Mutating a helical minibinder against the chaperone NapD

The starting design is a 94-residue minibinder that lays its second and third helices across the beta sheet of its target, the chaperone NapD from Alphaproteobacteria. Every structure and binding effect here comes from computation, not experiment.

Target sequence: MSISSLVMHVRPEAIDAVTVALGEFEGVELHAVTEDSRLVVTVDQPDNRKASDTLTRLQGLSGVLNASLIYNYFEPDTDAKEEGDDSL

Starting binder sequence: SSKYEELEELLEEFLEEAREEVREFIGWLRERGGGDGEIVEQVEEQFENFEEVAREIFEILADEIDPEEFVRVLEKFFLRFLKILVRLLRRRRQ

Folding the sequences together gives this model.
């Protein structure tokens, strides 16, 4: 489980396109858009790999300049190869 | 700006009410758990994190968002904090 909050900085002319694109991501929600082209976004995913992949894809959207984490809560992935007590 | 001051008051009122709800929740945990100080510490830590997020959101949005919309954003982030609390209870009890 991963619950993340971030700010995306986006080119002003790309705000509408990025907003539409965000709606296509599962577990992604847009909460606010600022006049200086920042988006307050949350990313909730069932595992940390999906969360990492999602964050990478959001940063790769056309017109996105960067994405900065405000907060992240995560739990170890339950589908890991290891079961609890591992001999690493 | 007076909008900034209005949002700041809404933030502080929201956080005080949220803190009171968390205190009630901790009281409920103590009655059920008895000796589980670890879960109480985790709840307190996560509430402190929520407060920090809420204040950062305020600083990002303070000059740009309507008061009603700001409260709705705070409510959504508080709900996500509550989701974390439910996860904490499930992980440690079961």
């Amino acid at each position: 489980m991963s619950i993340s909050s971030l700010v995306m900085h986006v080119r002003p002319e790309a705000i509408d396109a990025v907003t539409v694109a965000l709606g296509e991501f599962e577990g992604v929600e847009l909460h606010a858009v600022t006049e200086d082209s920042r988006l307050v976004v949350t990313v909730d995913q069932p595992d940390n790999r999906k969360a990492s992949d999602t964050l990478t894809r959001l940063q790769g959207l056309s017109g996105v300049l960067n994405a900065s984490l405000i907060y992240n809560y995560f739990e170890p992935d339950t589908d890991a190869k290891e079961e609890g007590d591992d001999s690493l | 700006s007076s909008k900034y001051e209005e949002l700041e008051e809404l933030l502080e009122e929201f956080l005080e009410e949220a803190r009171e709800e968390v205190r009630e929740f901790i009281g409920w945990l103590r009655e059920r758990g008895g000796g589980d100080g670890e879960i109480v510490e985790q709840v307190e830590e996560q509430f402190e994190n929520f407060e920090e997020v809420a204040r950062e959101i305020f600083e990002i949005l303070a000059d740009e968002i309507d008061p009603e919309e700001f409260v709705r954003v705070l409510e959504k982030f508080f709900l996500r904090f509550l989701k974390i609390l439910v996860r904490l209870l499930r992980r440690r009890r079961q």

Along binder helix 2, Gln46, Asn49, Val53 and Glu56 follow the target strand bearing Ile70, Tyr71 and Tyr73, while Leu61 rests on target Ala32 and Val40. In the next loop, binder Glu64 hydrogen-bonds to the backbone of target Glu35. Helix 3 sets Phe77 against target Ser5, His31, Val40 and Thr42, and Ile84 against target Ile3 and Tyr73. Its lysines and arginines meet target Glu29, Asp44 and Glu75. This design is the current lead as the trials begin.

Trial 1 is I84A, for which the model expects binding to fall sharply. Binder Ile84 spans target Ile3 and Tyr73, and with alanine there the binder cannot be placed reliably. A lone methyl group probably covers too little of this hydrophobic patch.

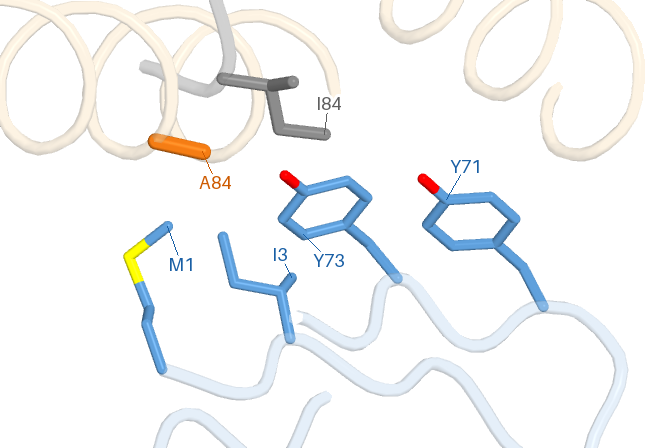
I84A beside target Met1, Ile3, Tyr71 and Tyr73, with the old side chain gray, the new one orange and target residues blue. In every panel, a dashed line is a polar contact in that particular model; the text goes by what most predictions agree on, which may be fewer bonds.

Trial 2, V73Q, returns a prediction of severely impaired binding. Binder Val73 only grazes target His31, yet the glutamine variant has no dependable binding mode. So slight a contact hardly explains the loss, though a longer, polar side chain may be difficult to bury here.

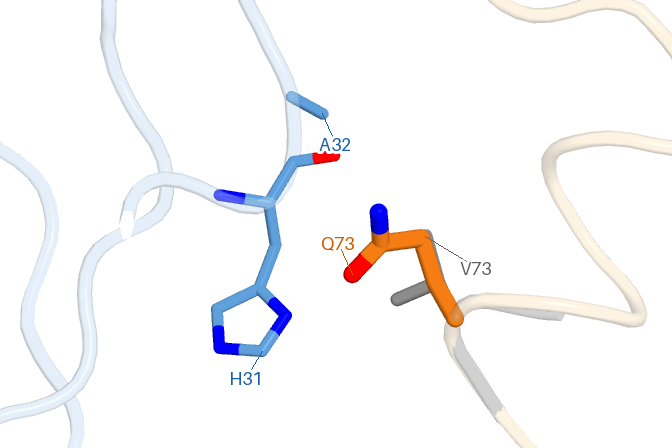
V73Q, overlaid on the earlier design's pose, near target His31 and Ala32.

In trial 3, the V53A variant is predicted to be a much stronger binder than the current lead. Alanine keeps valine's contacts with target Ile70 and Tyr71. Binder Phe50 now reaches target Tyr71, binder Leu88 meets target Tyr73, and binder Arg91 hydrogen-bonds to the backbone of target Pro76. Binder Gln46 and Lys83 lose their polar links to target Tyr71 and Asp44, respectively. The smaller side chain may let the helices settle better against the sheet. V53A is carried forward.

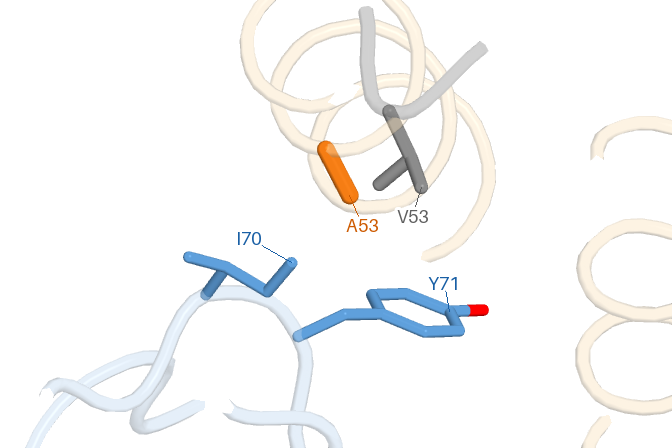
V53A with target Ile70 and Tyr71.

In trial 4, the computed effect of I84L on binding is strongly detrimental. Binder Ile84 touches target Ile3, Tyr71 and Tyr73 in the current lead, whereas the leucine variant finds no convincing placement. The two side chains match in size and are similarly hydrophobic, which suggests that the position of the branch matters.

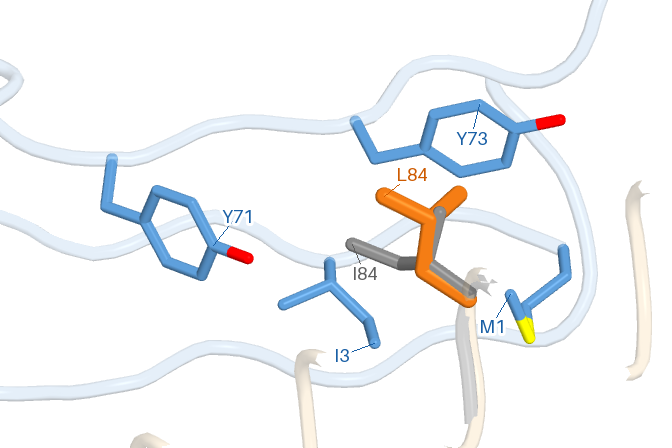
I84L, overlaid on the earlier design's pose, with target Met1, Ile3, Tyr71 and Tyr73.

With R80L in trial 5, modelled binding appears diminished. Binder Arg80 forms salt bridges with target Glu29 and Asp44 and a hydrogen bond with target Thr42. Leucine preserves the packing against target Ile3 and Thr42 but makes none of these polar links. The charged tip therefore seems to matter between the two acids.

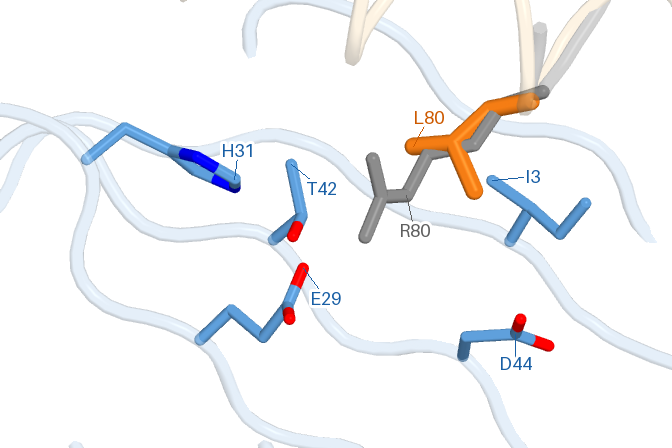
R80L among target Ile3, Glu29, His31, Thr42 and Asp44.

For N49L, in trial 6, the model expects binding to hold about level. Asparagine and leucine both lie against target Tyr71, so the extra hydrophobicity apparently adds little at this spot. The current lead keeps Asn49.

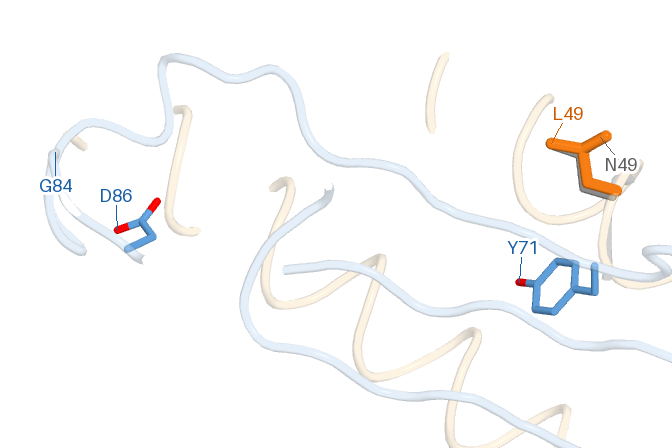
N49L with target Tyr71, Gly84 and Asp86.

Trial 7 makes L61M, and the model reports greatly impaired binding. Binder Leu61 sits on target Ala32, while methionine lies against target Thr34 and Val40 instead. Binder Glu64 loses its hydrogen bond to the target backbone, and binder Lys76 its salt bridge with target Glu29. The longer, flexible side chain may shift this end of the binder away from its polar partners.

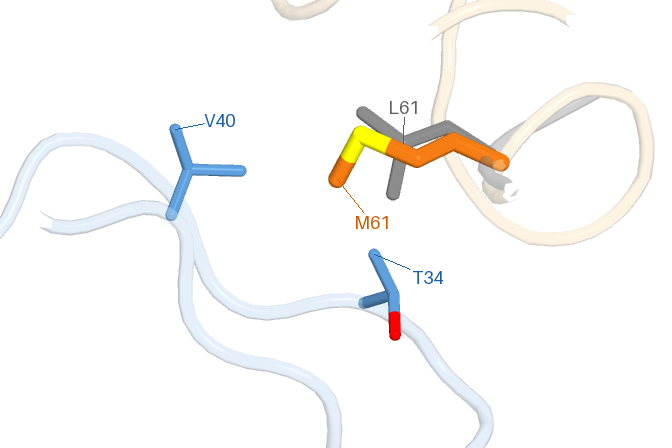
L61M, with the old binder overlaid on the new pose, beside target Thr34 and Val40.

Trial 8 repeats I84A, now alongside Ala53, and the variant is predicted to be a far weaker binder. Isoleucine's contacts with target Ile3, Tyr71 and Tyr73 give way to a complex too uncertain to interpret. The gain from V53A apparently cannot cover for the missing bulk.

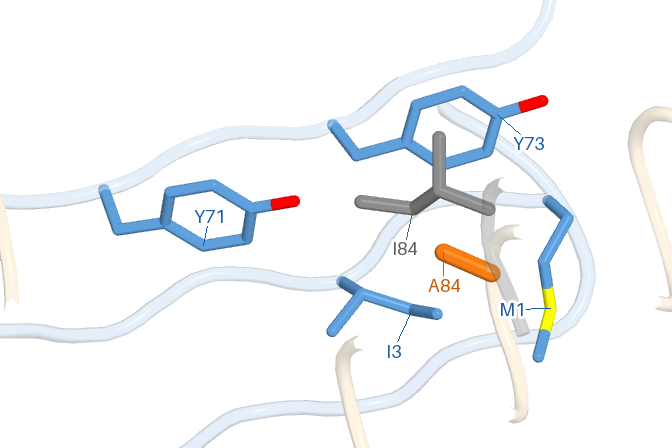
I84A with target Met1, Ile3, Tyr71 and Tyr73.

In trial 9, the predicted effect of I57L on binding is favorable. Binder Ile57 only brushes target Ile70, but leucine packs against both Ile70 and Val40. Binder Phe77 also gains target Ile70 and Tyr71, although binder Arg91 loses its hydrogen bond to target Pro76. Moving the branch farther from the backbone plausibly brings the methyl groups within reach of this hydrophobic surface. I57L joins V53A in the current lead.

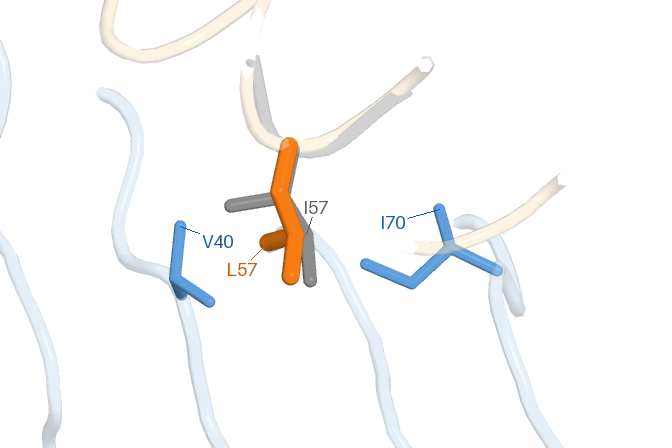
I57L with target Val40 and Ile70.

With A53P in trial 10, computed binding appears greatly diminished. Binder Ala53 rests on target Tyr71, and the proline variant yields no trustworthy complex. Proline lacks the amide hydrogen needed for helical hydrogen bonding, so it probably distorts helix 2 where it approaches the target.

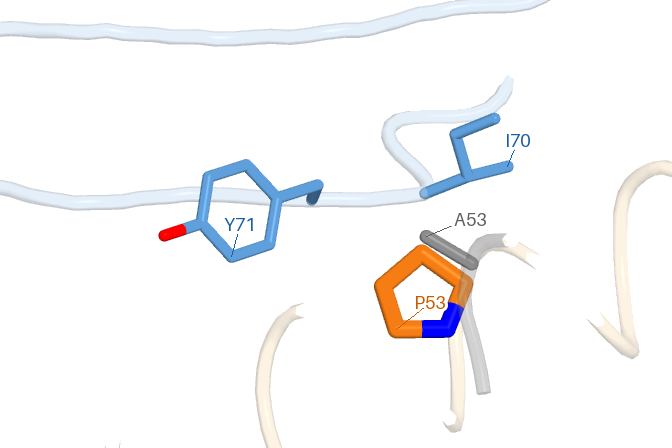
A53P beside target Ile70 and Tyr71.

Trial 11 combines F77L, K83R and R87N, and the model expects binding to stay about the same. Of binder Phe77's broad footprint, leucine retains only target Ser5. Binder Arg83 gains a salt bridge with target Asp44, where lysine had merely skimmed target Met1 and Ile3. Binder Asn87 trades arginine's salt bridge with target Glu75 for a hydrogen bond to target Tyr73. Gains may offset losses, but the separate effects are unknown. The set is not kept.

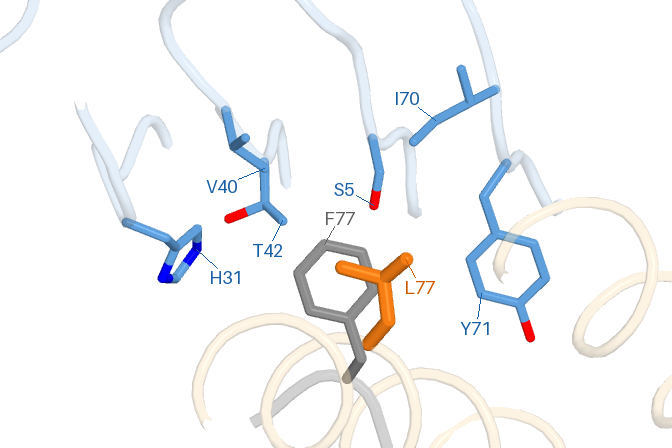
F77L with target Ser5, His31, Val40, Thr42, Ile70 and Tyr71.

For F77Y, in trial 12, the model's output is severely impaired binding. Tyrosine touches and hydrogen-bonds to target Ser5 but gives up phenylalanine's contacts with target His31, Val40, Thr42, Ile70 and Tyr71. Binder Phe50, Leu57 and Leu61 lose packing too. Leucine's similarly narrow footprint is tolerated in trial 11, albeit with other mutations, so the cost here may come from displacing the helices to accommodate the hydroxyl.

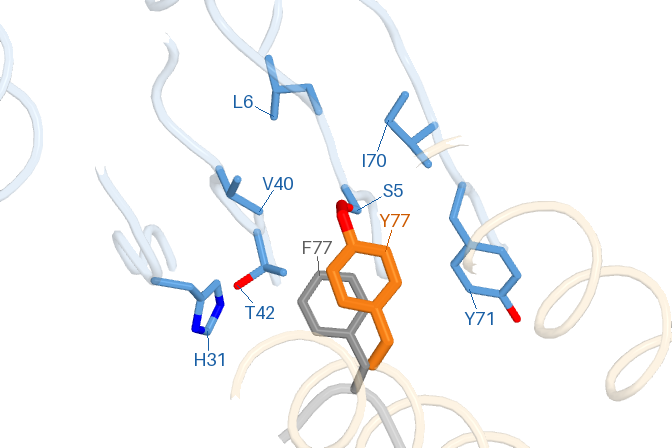
F77Y with target Ser5, Leu6, His31, Val40, Thr42, Ile70 and Tyr71.

In trial 13, the variant carrying F50A, R80L and R91V is modelled as a much weaker binder. In the current lead, Phe50 touches target Tyr71, Arg80 pairs with target Glu29 and Asp44, and Arg91 pairs with target Glu75. Without the ring and both charges, the binder's position becomes uncertain. R80L is unfavorable alone in trial 5 and likely contributes, but its share cannot be separated.

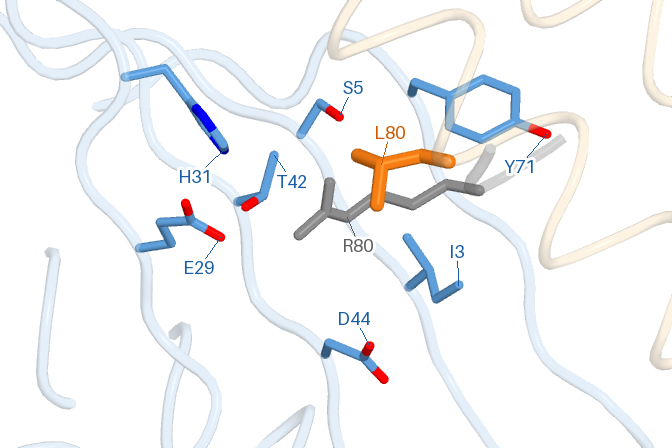
R80L with target Ile3, Ser5, Glu29, His31, Thr42, Asp44 and Tyr71.

In trial 14, the joint effect of A53T, R87K and R91E is predicted to be detrimental. Binder Thr53 still meets target Tyr71, and binder Lys87 preserves the salt bridge with target Glu75. Binder Glu91, however, puts a negative charge beside that same acid in place of a salt bridge, and binder Phe50 and Leu57 lose their packing. Charge repulsion and the return of a valine-like branch at position 53 are both plausible causes.

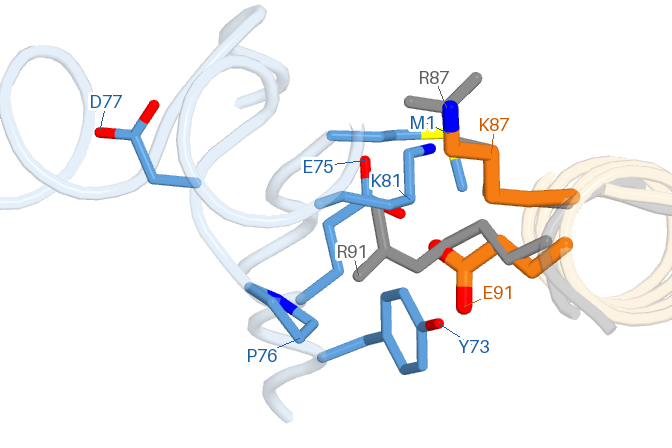
R87K and R91E with target Met1, Tyr73, Glu75, Pro76, Asp77 and Lys81.

With I84V in trial 15, predicted binding appears reduced. Valine keeps the contact with target Tyr73 but loses those with target Ile3 and Tyr71. It shares isoleucine's branching and is one carbon smaller, which may explain why it falls short, yet less severely than leucine does.

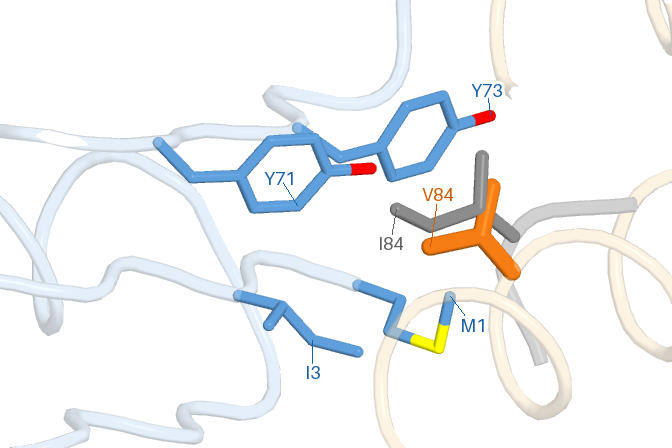
I84V beside target Met1, Ile3, Tyr71 and Tyr73.

For E56L, in trial 16, the model expects essentially no change in binding. Glutamate and leucine both lean on target Ile70, suggesting that the contact uses the side chain's carbons and is indifferent to its charge. The mutation is not adopted.

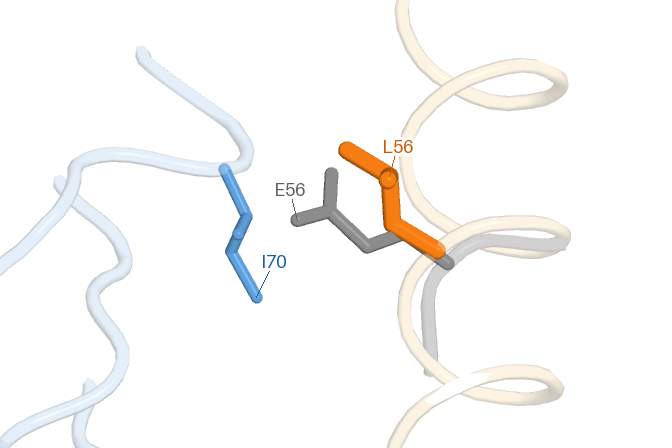
E56L with target Ile70.

Trial 17 brings together E56V, V73I and R87N, and the model reports improved binding. Binder Val56 keeps the contact with target Ile70. Binder Ile73 packs against target His31, which valine scarcely reaches. Binder Asn87 stays on target Met1 and exchanges the salt bridge with target Glu75 for a hydrogen bond to target Tyr73. Elsewhere, binder Ile60 gains target Arg38, while binder Phe50, Leu57 and Phe77 shed some packing. Extra nonpolar reach at position 73 would be consistent with glutamine's poor showing there, but no mutation is isolated. All three enter the current lead.

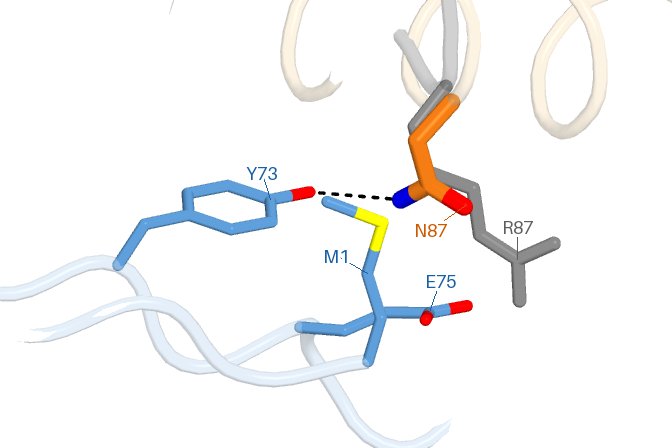
R87N with target Met1, Tyr73 and Glu75.

Trial 18 applies I84A to this new lead, giving a variant predicted to bind more weakly. Alanine stays on target Tyr73 but loses target Ile3. This time the binder keeps a defined position, and its Leu57, Phe77 and Asn87 gain packing with target Ile70, Val40 and Tyr73, respectively. The revised interface may cushion the loss, but isoleucine is retained.

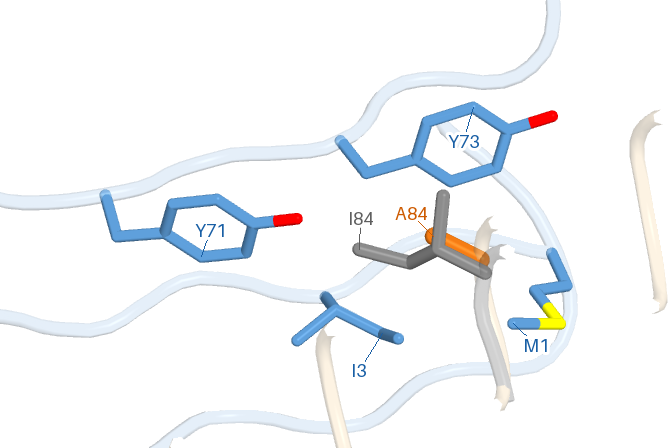
I84A near target Met1, Ile3, Tyr71 and Tyr73.

The best design overall comes from trial 17. It carries V53A, E56V, I57L, V73I and R87N, has a confidently modelled interface, and is predicted to bind far better than the starting design.

Final binder sequence: SSKYEELEELLEEFLEEAREEVREFIGWLRERGGGDGEIVEQVEEQFENFEEAARVLFEILADEIDPEEFVRILEKFFLRFLKILVNLLRRRRQ

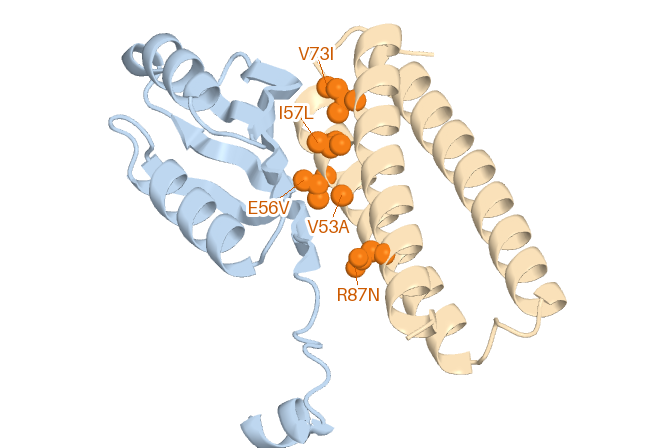
The final complex, with the target pale blue, the binder pale orange and side chains that differ from the start as orange spheres.

Against NapD, the predictions favor closely fitted nonpolar side chains over the sheet, with positive charges facing the surrounding acids. On binder helix 2, that means a small alanine at 53 against target Tyr71, leucine at 57 reaching target Val40, and leucine at 61 on target Ala32. On helix 3, it means isoleucine at 84 spanning target Ile3 and Tyr73, valine or isoleucine at 73 near target His31, and phenylalanine at 77, where leucine is tolerated in the one combination tried. Binder Arg80 is favored between target Glu29 and Asp44, and the best design also pairs its Lys76 with target Glu29 and its Arg91 with target Glu75. Binder positions 49, 56 and 87 appear more permissive.

The predictions argue against shrinking or rebranching binder Ile84, adding polar groups at 73 or 77, and placing proline at 53, methionine at 61 or leucine at 80. Less certainly, they disfavor an acid at 91 facing target Glu75. Across the hydrophobic contacts, modelled binding depends on shape, since even exchanging isoleucine for leucine helps at one position and hurts greatly at another.